Mutating a minibinder against a bacterial response regulator

The target is a two-component system response regulator from Bacteria candidate phyla.

Target sequence: MIATEVKILVVEDENIVAMDIKCMLMKLGYDVLGVVSNGEHAVKQAEIMSPDLILMDIIIKGSIDGIEAACRIRTKFKIPIIFLTAHSDQKTRQRAKMAEPNGYLLKPFHEAELDQVIKLSLGPKAN

Starting binder sequence: QNYSGKLKVEVKDDGIEVTFKGRKAELKPLDGKRFEEYREELDRIGELVKELVAEAKSEDEVEKYKAEAVAQLARIYGESVEEFERRLDEKLNQ

Modelled complex:
């Protein structure tokens, strides 16, 4: 009986940042399913890969941002989403809150912060 | 294609060395205390750039990684991206 690693999809369009997150996740023992750089691909890959959790940058290139992508994913699937944010005005924060994400991370962040938010966002499996 | 080595950022004793398309440029810090303060971050950028370039699929991707590295380096050096990039390109072409 083998314990299943937590499978994470990373959505980030700055490649150095995305690689740093990928390396942190691997060091923490998470399985990085992929890195995507726009919202449309994030929605598509969430369906194809069925991740256990998504790290979603709020500001990404493409026709939809990370908040809209999260809304679309949550409409179809029960996948926890953690928003990655650098700074945001009040309107962006309100939009993000209405998407009801499972957590937030302010960039830049450290391994311990990432691990803690992931664990809190997955929640205890009381069942 | 293998693009390893086409872009590198290496920390030296008193600055960094950037390699791009076979050309090398040495960039000394404006402030030695600031350089030592950011040494680990500069090393990390070098490691991340190495990993990115190893996975690169095109010259366009390497160019994109250079632009991203320049933005990070400019922030650490306390310079505008435009100023840092101009200095870097000038040294790469010497």
């Amino acid at each position: 009986m083998i314990a299943t690693e937590v499978k994470i999809l990373v959505v980030e369009d700055e490649n150095i940042v995305a690689m740093d997150i990928k390396c942190m996740l691997m060091k923490l023992g998470y399985d990085v399913l992929g890195v995507v750089s726009n919202g449309e691909h994030a929605v598509k890959q969430a369906e194809i890969m069925s991740p256990d959790l998504i790290l979603m940058d709020i500001i990404i290139k493409g026709s939809i941002d990370g908040i809209e992508a999260a809304c679309r994913i949550r409409t179809k699937f029960k996948i926890p989403i953690i928003f990655l944010t650098a700074h945001s005005d009040q309107k962006t924060r309100q939009r993000a809150k209405m998407a009801e994400p499972n957590g937030y991370l302010l960039k830049p962040f450290h391994e311990a912060e990432l691990d803690q938010v992931i664990k809190l966002s997955l929640g205890p499996k009381a069942n | 294609q293998n693009y390893s080595g086409k872009l590198k950022v290496e920390v030296k004793d008193d600055g960094i060395e950037v390699t791009f398309k076979g050309r090398k440029a040495e960039l000394k810090p404006l402030d030695g205390k600031r350089f030592e303060e950011y040494r680990e971050e500069l090393d990390r950028i070098g490691e991340l750039v190495k990993e990115l370039v190893a996975e690169a699929k095109s010259e366009d991707e390497v160019e994109k990684y250079k632009a991203e590295a320049v933005a990070q380096l400019a922030r650490i050096y306390g310079e505008s991206v435009e100023e840092f990039e101009r200095r870097l390109d000038e040294k790469l072409n010497q």

All structures and changes in binding described here are predicted, not measured.

If the binder is given the mutation tyrosine 65 to aspartate, it will likely bind the target far worse. Tyr65, on the binder's second helix, rests against target Asn15, whereas the mutant cannot be placed on the target with confidence. A short, charged side chain may be a poor substitute for the broad ring, either at the interface or within the binder's own fold.

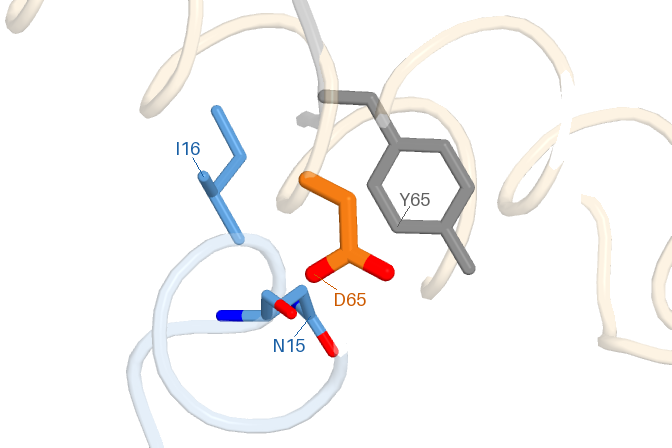
Tyrosine 65 to aspartate near target Asn15 and Ile16, with the old side chain gray, the new one orange and target residues blue. Only one of the repeated predictions is pictured each time, with dashes for its possible hydrogen bonds; the discussion ignores those that don't recur across predictions.

The mutant combining tyrosine 65 to valine with glutamate 68 to proline is predicted to be severely impaired in binding. Glu68, also on the second helix, lies against target Glu14, Asn15 and Ile16, and hydrogen bonds to Asn15 and to the backbone of Asn15 and Ile16. No reliable complex emerges for the mutant. Proline cannot make these bonds and tends to distort helices, although either mutation could be responsible.

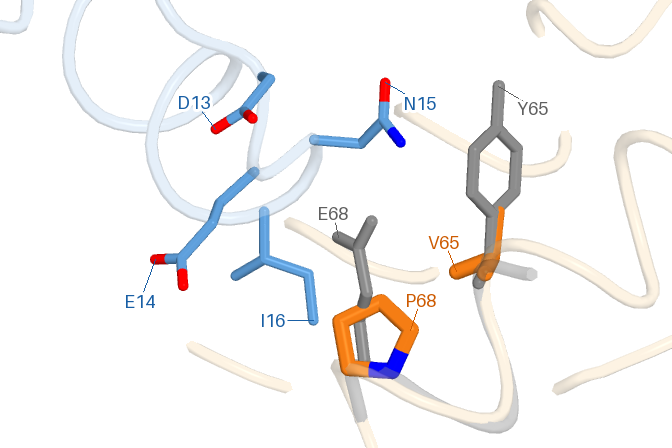
Tyrosine 65 to valine and glutamate 68 to proline, beside target Asp13 through Ile16.

With lysine 64 to histidine and glutamate 68 to histidine, the modelled interface binds far worse. Binder Lys64 sits near target Lys61, so removing its positive charge might seem helpful. However, the carboxylate of Glu68 goes too, and the binder's position becomes uncertain. Lost hydrogen bonds are a plausible cause, but the two effects cannot be separated.

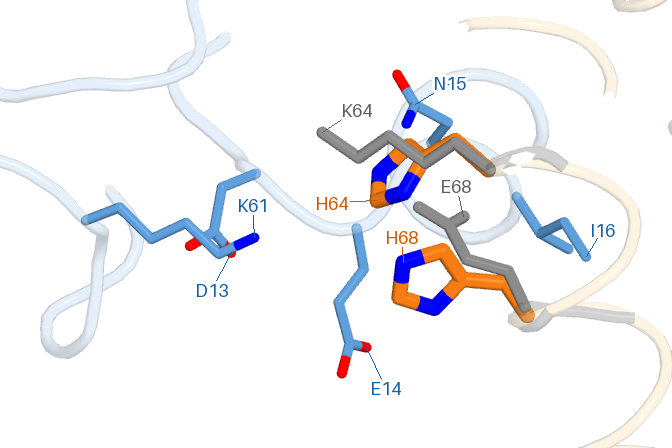
Lysine 64 and glutamate 68, each changed to histidine, with target Asp13 through Ile16 and Lys61.

The binder carrying glutamate 55 to isoleucine is expected to fall far short of the parent sequence, meaning the best design so far, which is still the starting one. Glu55, on the first helix, forms a salt bridge with target Lys22. Isoleucine has no charge to offer that lysine, which may be part of why the mutant finds no clear placement.

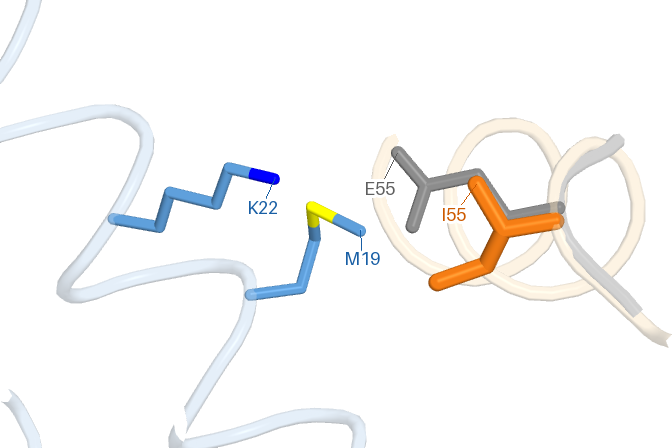
Glutamate 55 to isoleucine, with target Met19 and Lys22.

Given leucine 52 to aspartate and glutamate 68 to isoleucine, the binder will likely bind much more weakly. Binder Leu52 nestles against target Asn15, Ile16 and Met19. The mutant puts a charge on that largely nonpolar patch and a hydrocarbon where Glu68 makes hydrogen bonds. Either mismatch could explain the lack of a dependable complex.

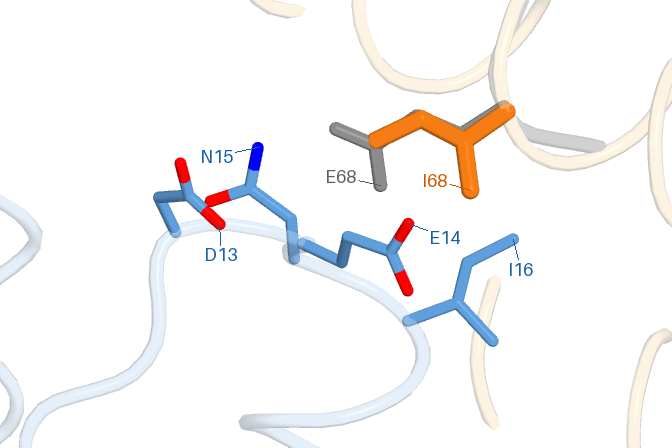
Glutamate 68 to isoleucine, with target Asp13 through Ile16.

In predicted binding, the glutamate 55 to lysine mutant is heavily impaired. The salt bridge partner of target Lys22 becomes another positive charge, and the model no longer settles on a bound arrangement. Repulsion may contribute, but neutral isoleucine also fares badly, so the common factor is the loss of glutamate.

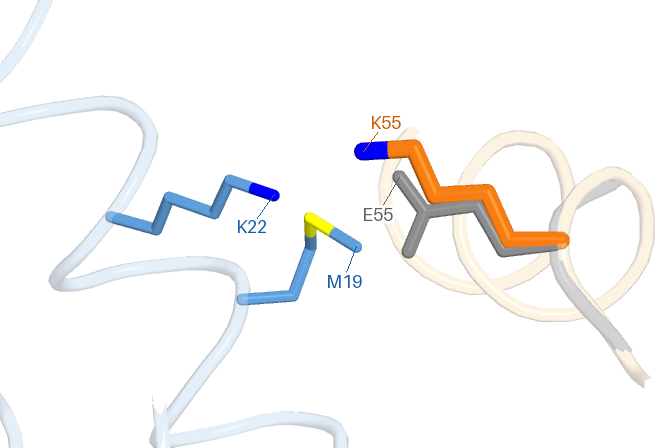
Glutamate 55 to lysine, with target Met19 and Lys22.

For the mutant with glutamate 55 to arginine and glutamine 72 to valine, the interface is predicted to bind about as well as before. Arg55 has no lasting target contact, but Val72 presses against target Ile16, Val17 and Asp20, where Gln72 only grazes the first two. The binder shifts, and its Arg75 takes over the salt bridge to target Asp20 from Arg44, which now meets target Cys23. Binder Leu48 and Leu52 lose touch with target Asp20 and Met19 respectively, and binder Glu41 nears the like charge of target Glu111. Gains may offset losses, so Glu55 appears dispensable in this setting. Neither mutation is kept.

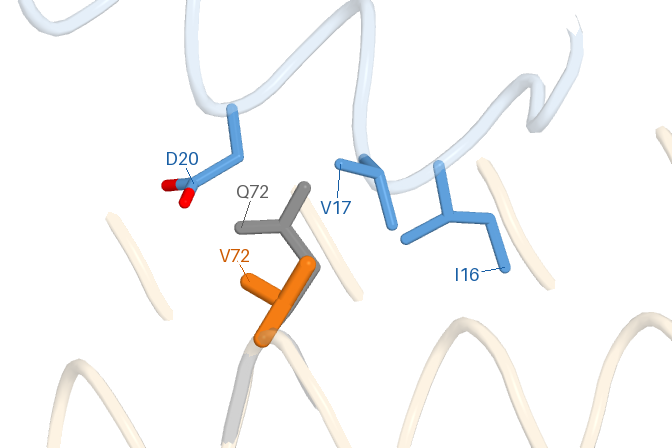
Glutamine 72 to valine, with target Ile16, Val17 and Asp20.

Carrying glutamate 55 to phenylalanine and tyrosine 65 to phenylalanine, the binder greatly underperforms the parent sequence in computed binding. Position 65, beside target Asn15, loses only a hydroxyl, while position 55 loses the charge that pairs with target Lys22. The latter is the more drastic chemical change, but with two mutations and no trustworthy structure, the cause stays open.

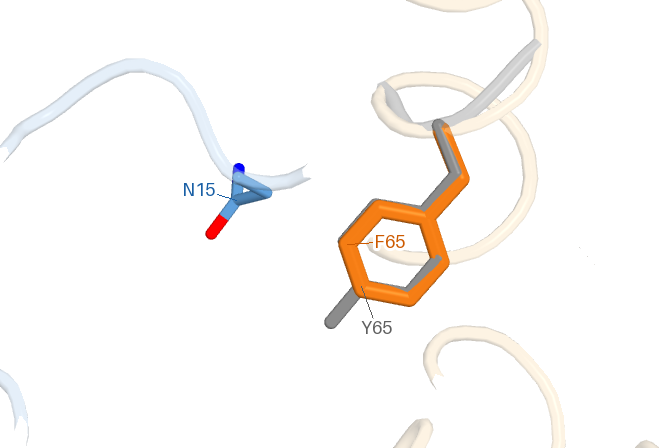
Tyrosine 65 to phenylalanine, with target Asn15.

If the binder receives arginine 44 to asparagine and glutamate 68 to arginine, it will probably bind far worse. Asparagine cannot keep the salt bridge from Arg44, on the first helix, to target Asp20. At position 68, arginine puts a long hydrogen bond donor in place of an acceptor, next to the target backbone. Two polar attachments change at once, and the mutant has no well-defined docking position.

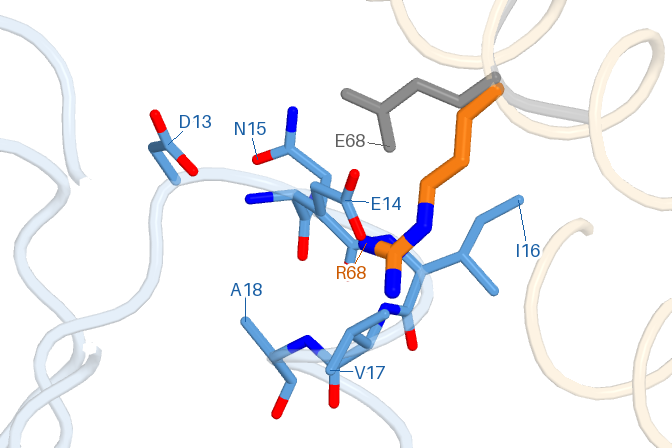
Glutamate 68 to arginine, with target Asp13 through Ala18.

Binding-wise, the lysine 64 to glutamate mutant is predicted to be greatly impaired. On paper, the mutation turns repulsion from target Lys61 into attraction, yet the complex can no longer be modelled with confidence. The contacts do not explain this result, which cautions against judging a position by one charge pair.

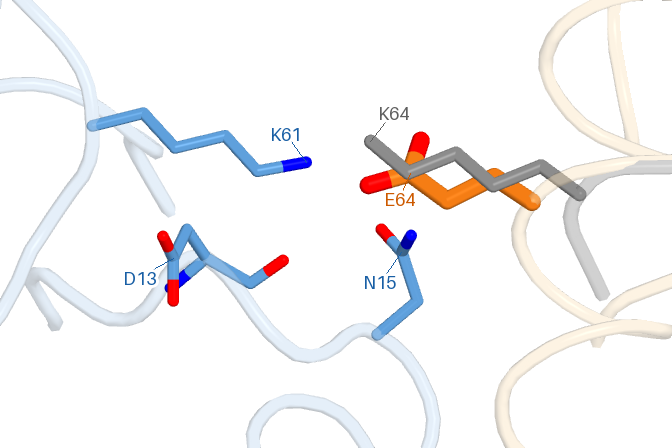
Lysine 64 to glutamate, with target Asp13, Asn15 and Lys61.

For the tyrosine 38 to phenylalanine mutant, the modelled interface binds better. Tyr38, on the first helix, has no consistent target contact, whereas Phe38 lies against Pro108 and His110 in a target loop. Without a hydroxyl needing water or a bonding partner, the ring may settle there more easily. Elsewhere, binder Glu37 gains a hydrogen bond to target His110, binder Gln72 meets target Val17, and binder Arg75 forms a salt bridge with target Glu14, although binder Leu48 leaves target Ile16. This mutant becomes the parent sequence.

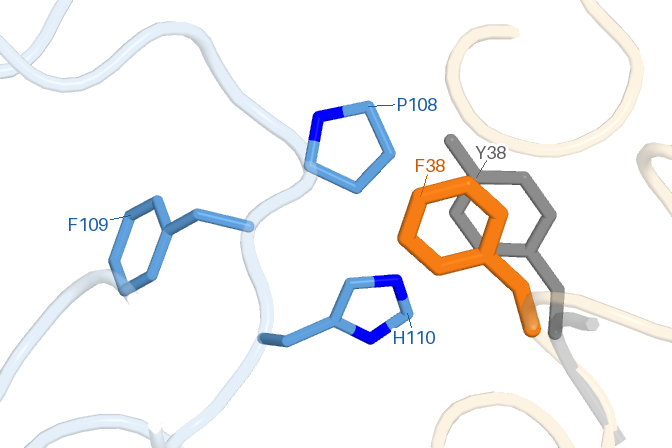
Tyrosine 38 to phenylalanine, with target Pro108, Phe109 and His110.

The binder with glutamate 68 to serine is expected to trail the new parent sequence by a wide margin. Its location on the target becomes unclear. Serine can form hydrogen bonds, but it is uncharged and probably too short to reach the backbone of target Asn15 and Ile16. These residues begin a helix, where exposed backbone NH groups generally suit a carboxylate.

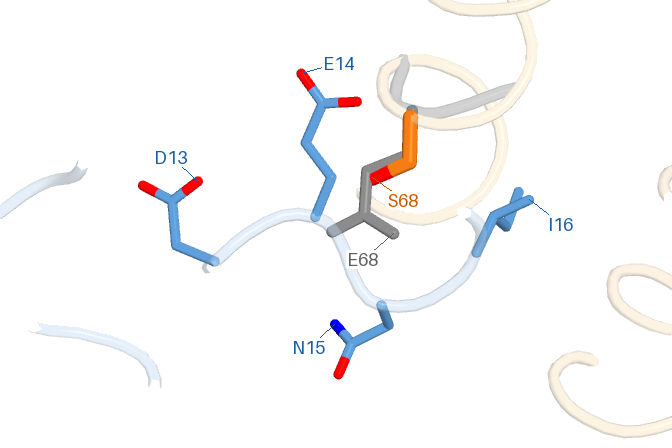
Glutamate 68 to serine, with target Asp13 through Ile16.

If the binder is given glutamate 37 to valine, it will likely bind much less well. Valine cannot make the hydrogen bond from Glu37 to target His110, and no convincing complex results. The lost bond may matter, as may the lower tendency of a beta-branched residue to sit in a helix.

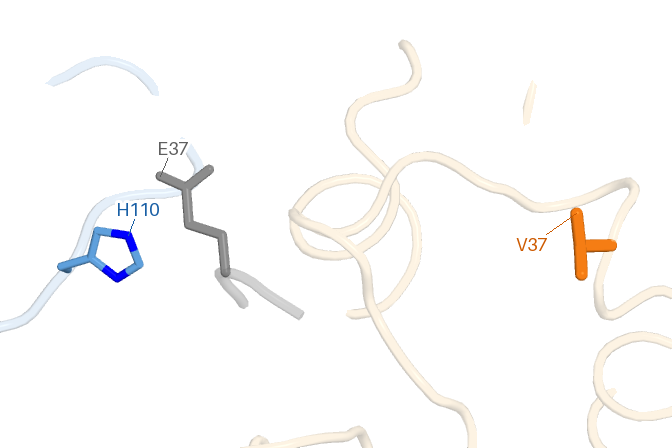
Glutamate 37 to valine, with target His110.

In predicted binding, the leucine 48 to phenylalanine mutant is improved. From the first helix, both side chains touch target Met19 and Asp20. The larger ring may cover this surface more fully, and aromatic rings often pair well with methionine. Binder Glu51 also comes against target Met19, while binder Tyr65 parts from target Asn15 and binder Glu68 loses its packing against target Ile16. Phe48 joins Phe38 in the parent sequence.

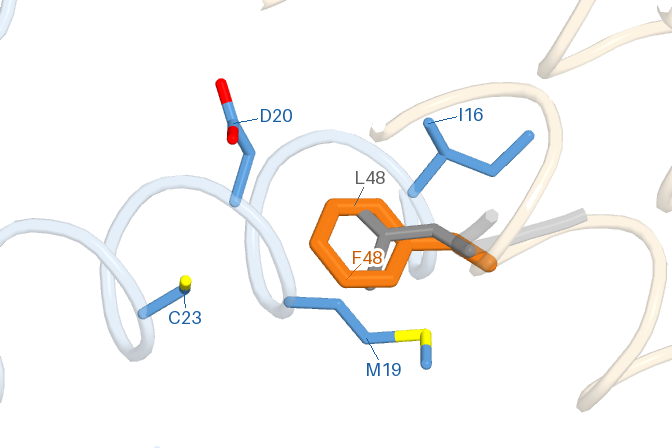
Leucine 48 to phenylalanine, with target Ile16, Met19, Asp20 and Cys23.

With leucine 52 to threonine and arginine 75 to alanine, the interface is computed to bind far worse. Threonine offers less nonpolar surface than Leu52 to target Asn15, Ile16 and Met19. Arg75, on the second helix, forms a salt bridge with target Glu14 and leans on target Lys107 despite their like charges. Alanine removes that repulsion but also the bridge. The mutant cannot be positioned reliably, and either loss may be the reason.

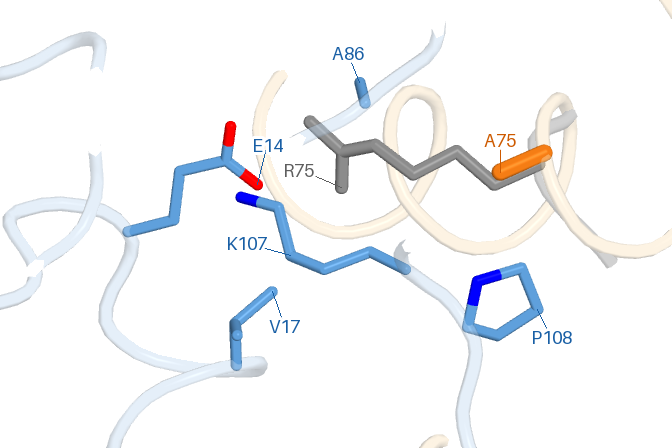
Arginine 75 to alanine, with target Glu14, Val17, Ala86, Lys107 and Pro108.

The binder carrying glycine 32 to lysine and isoleucine 45 to leucine outperforms the parent sequence in predicted binding. Position 32 makes no persistent target contact before or after. Leu45 touches target Ile16 just as Ile45 does, and binder Glu68 regains its packing against that residue. Both new residues favor helices more than those they replace, so a steadier first helix or a better fit at Ile16 could be at work. Neither can be credited alone, and both are carried forward.

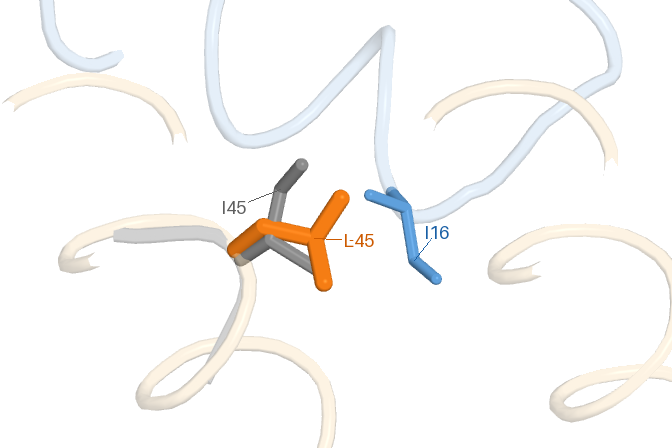
Isoleucine 45 to leucine, with target Ile16.

Given glutamate 40 to alanine, the binder will likely bind much as it did. Although position 40 is on the first helix, neither side chain holds a contact with the target, which probably explains the tolerance. The mutation is not kept.

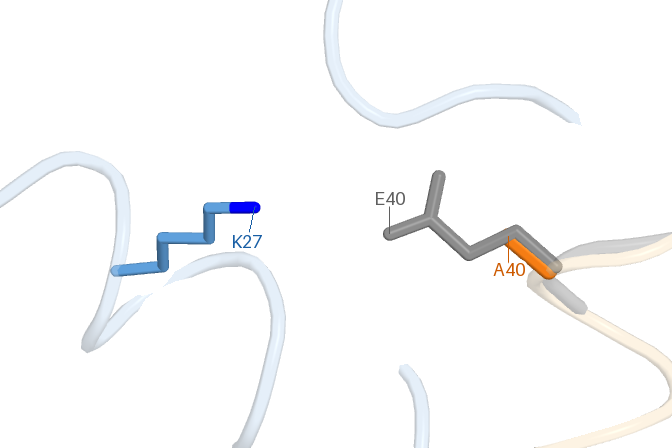
Glutamate 40 to alanine, with target Lys27.

Binding-wise, the glutamate 68 to histidine mutant is predicted to be severely impaired. Histidine appears this time without a second mutation, and it is enough to leave the complex ill defined. As with serine, the likely problem is the missing carboxylate at the backbone of target Asn15 and Ile16.

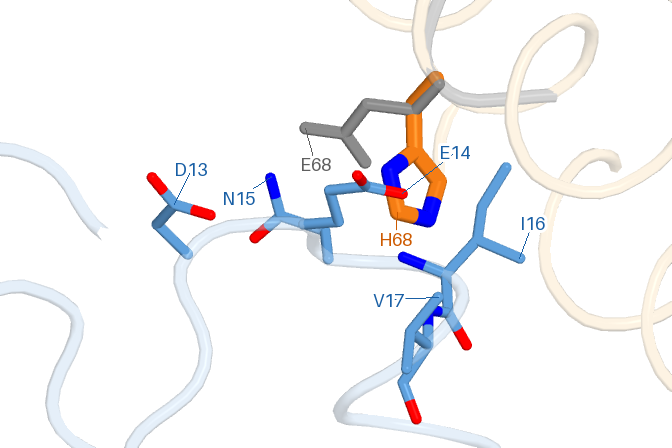
Glutamate 68 to histidine, with target Asp13 through Val17.

The binder carrying tyrosine 3 to phenylalanine roughly matches the parent sequence in computed binding. Position 3 lies in a binder loop, and neither ring engages the target steadily. The same substitution helps at position 38, presumably because there the ring has a target surface within reach. The parent sequence stays as it is.

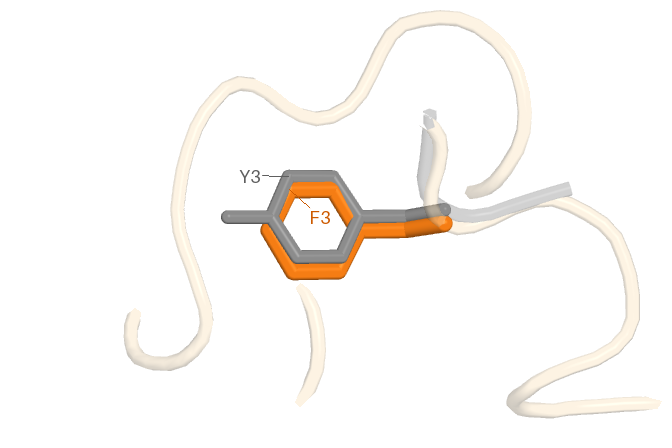
Tyrosine 3 to phenylalanine, with no target residue close enough to draw.

The best design overall carries glycine 32 to lysine, tyrosine 38 to phenylalanine, isoleucine 45 to leucine and leucine 48 to phenylalanine. It is predicted to bind far better than the starting binder, and its interface is modelled with confidence.

Final binder sequence: QNYSGKLKVEVKDDGIEVTFKGRKAELKPLDKKRFEEFREELDRLGEFVKELVAEAKSEDEVEKYKAEAVAQLARIYGESVEEFERRLDEKLNQ

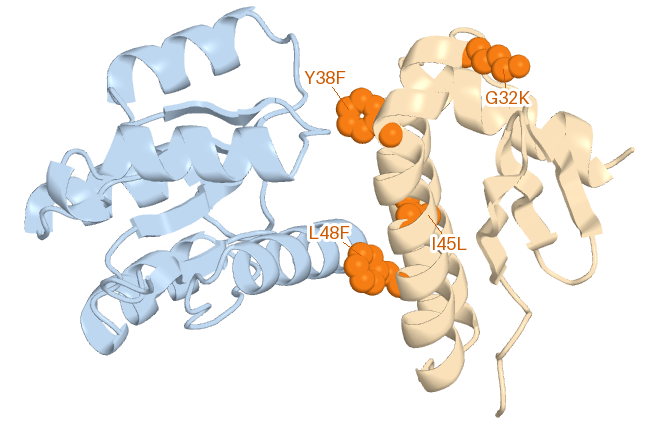
The final complex, with the target pale blue, the binder pale orange and the side chains that differ from the start as orange spheres.

Against this target, the predictions favor nonpolar side chains on two surfaces. Along the target helix, binder Leu45 covers Ile16, Phe48 covers Met19 and Asp20, and Leu52 covers Asn15 and Met19, with binder Glu51 also resting on Met19. At the target loop, binder Phe38 meets Pro108, Phe109 and His110, and binder Ile76 adds to the contact with Pro108. Single mutations support phenylalanine at both 38 and 48, whereas Leu45 is supported only together with Lys32.

Among the polar contacts, the predictions most clearly favor glutamate at binder position 68, bonded to the backbone of target Asn15 and Ile16, since every mutant lacking it fares far worse. Binder Arg44 and Arg75 pair with target Asp20 and Glu14 respectively, although neither is tested alone. In the final model, binder Glu41 supplies the hydrogen bond to target His110.

The predictions argue against replacing Glu68 and, less certainly, against small polar residues at binder position 52 or removing either arginine. They also disfavor valine at 37, isoleucine or lysine at 55, glutamate at 64 and aspartate at 65, even though these binder positions are not among the final contacts. What they favor overall is modest refinement of the nonpolar contacts, with the surrounding charged residues left in place.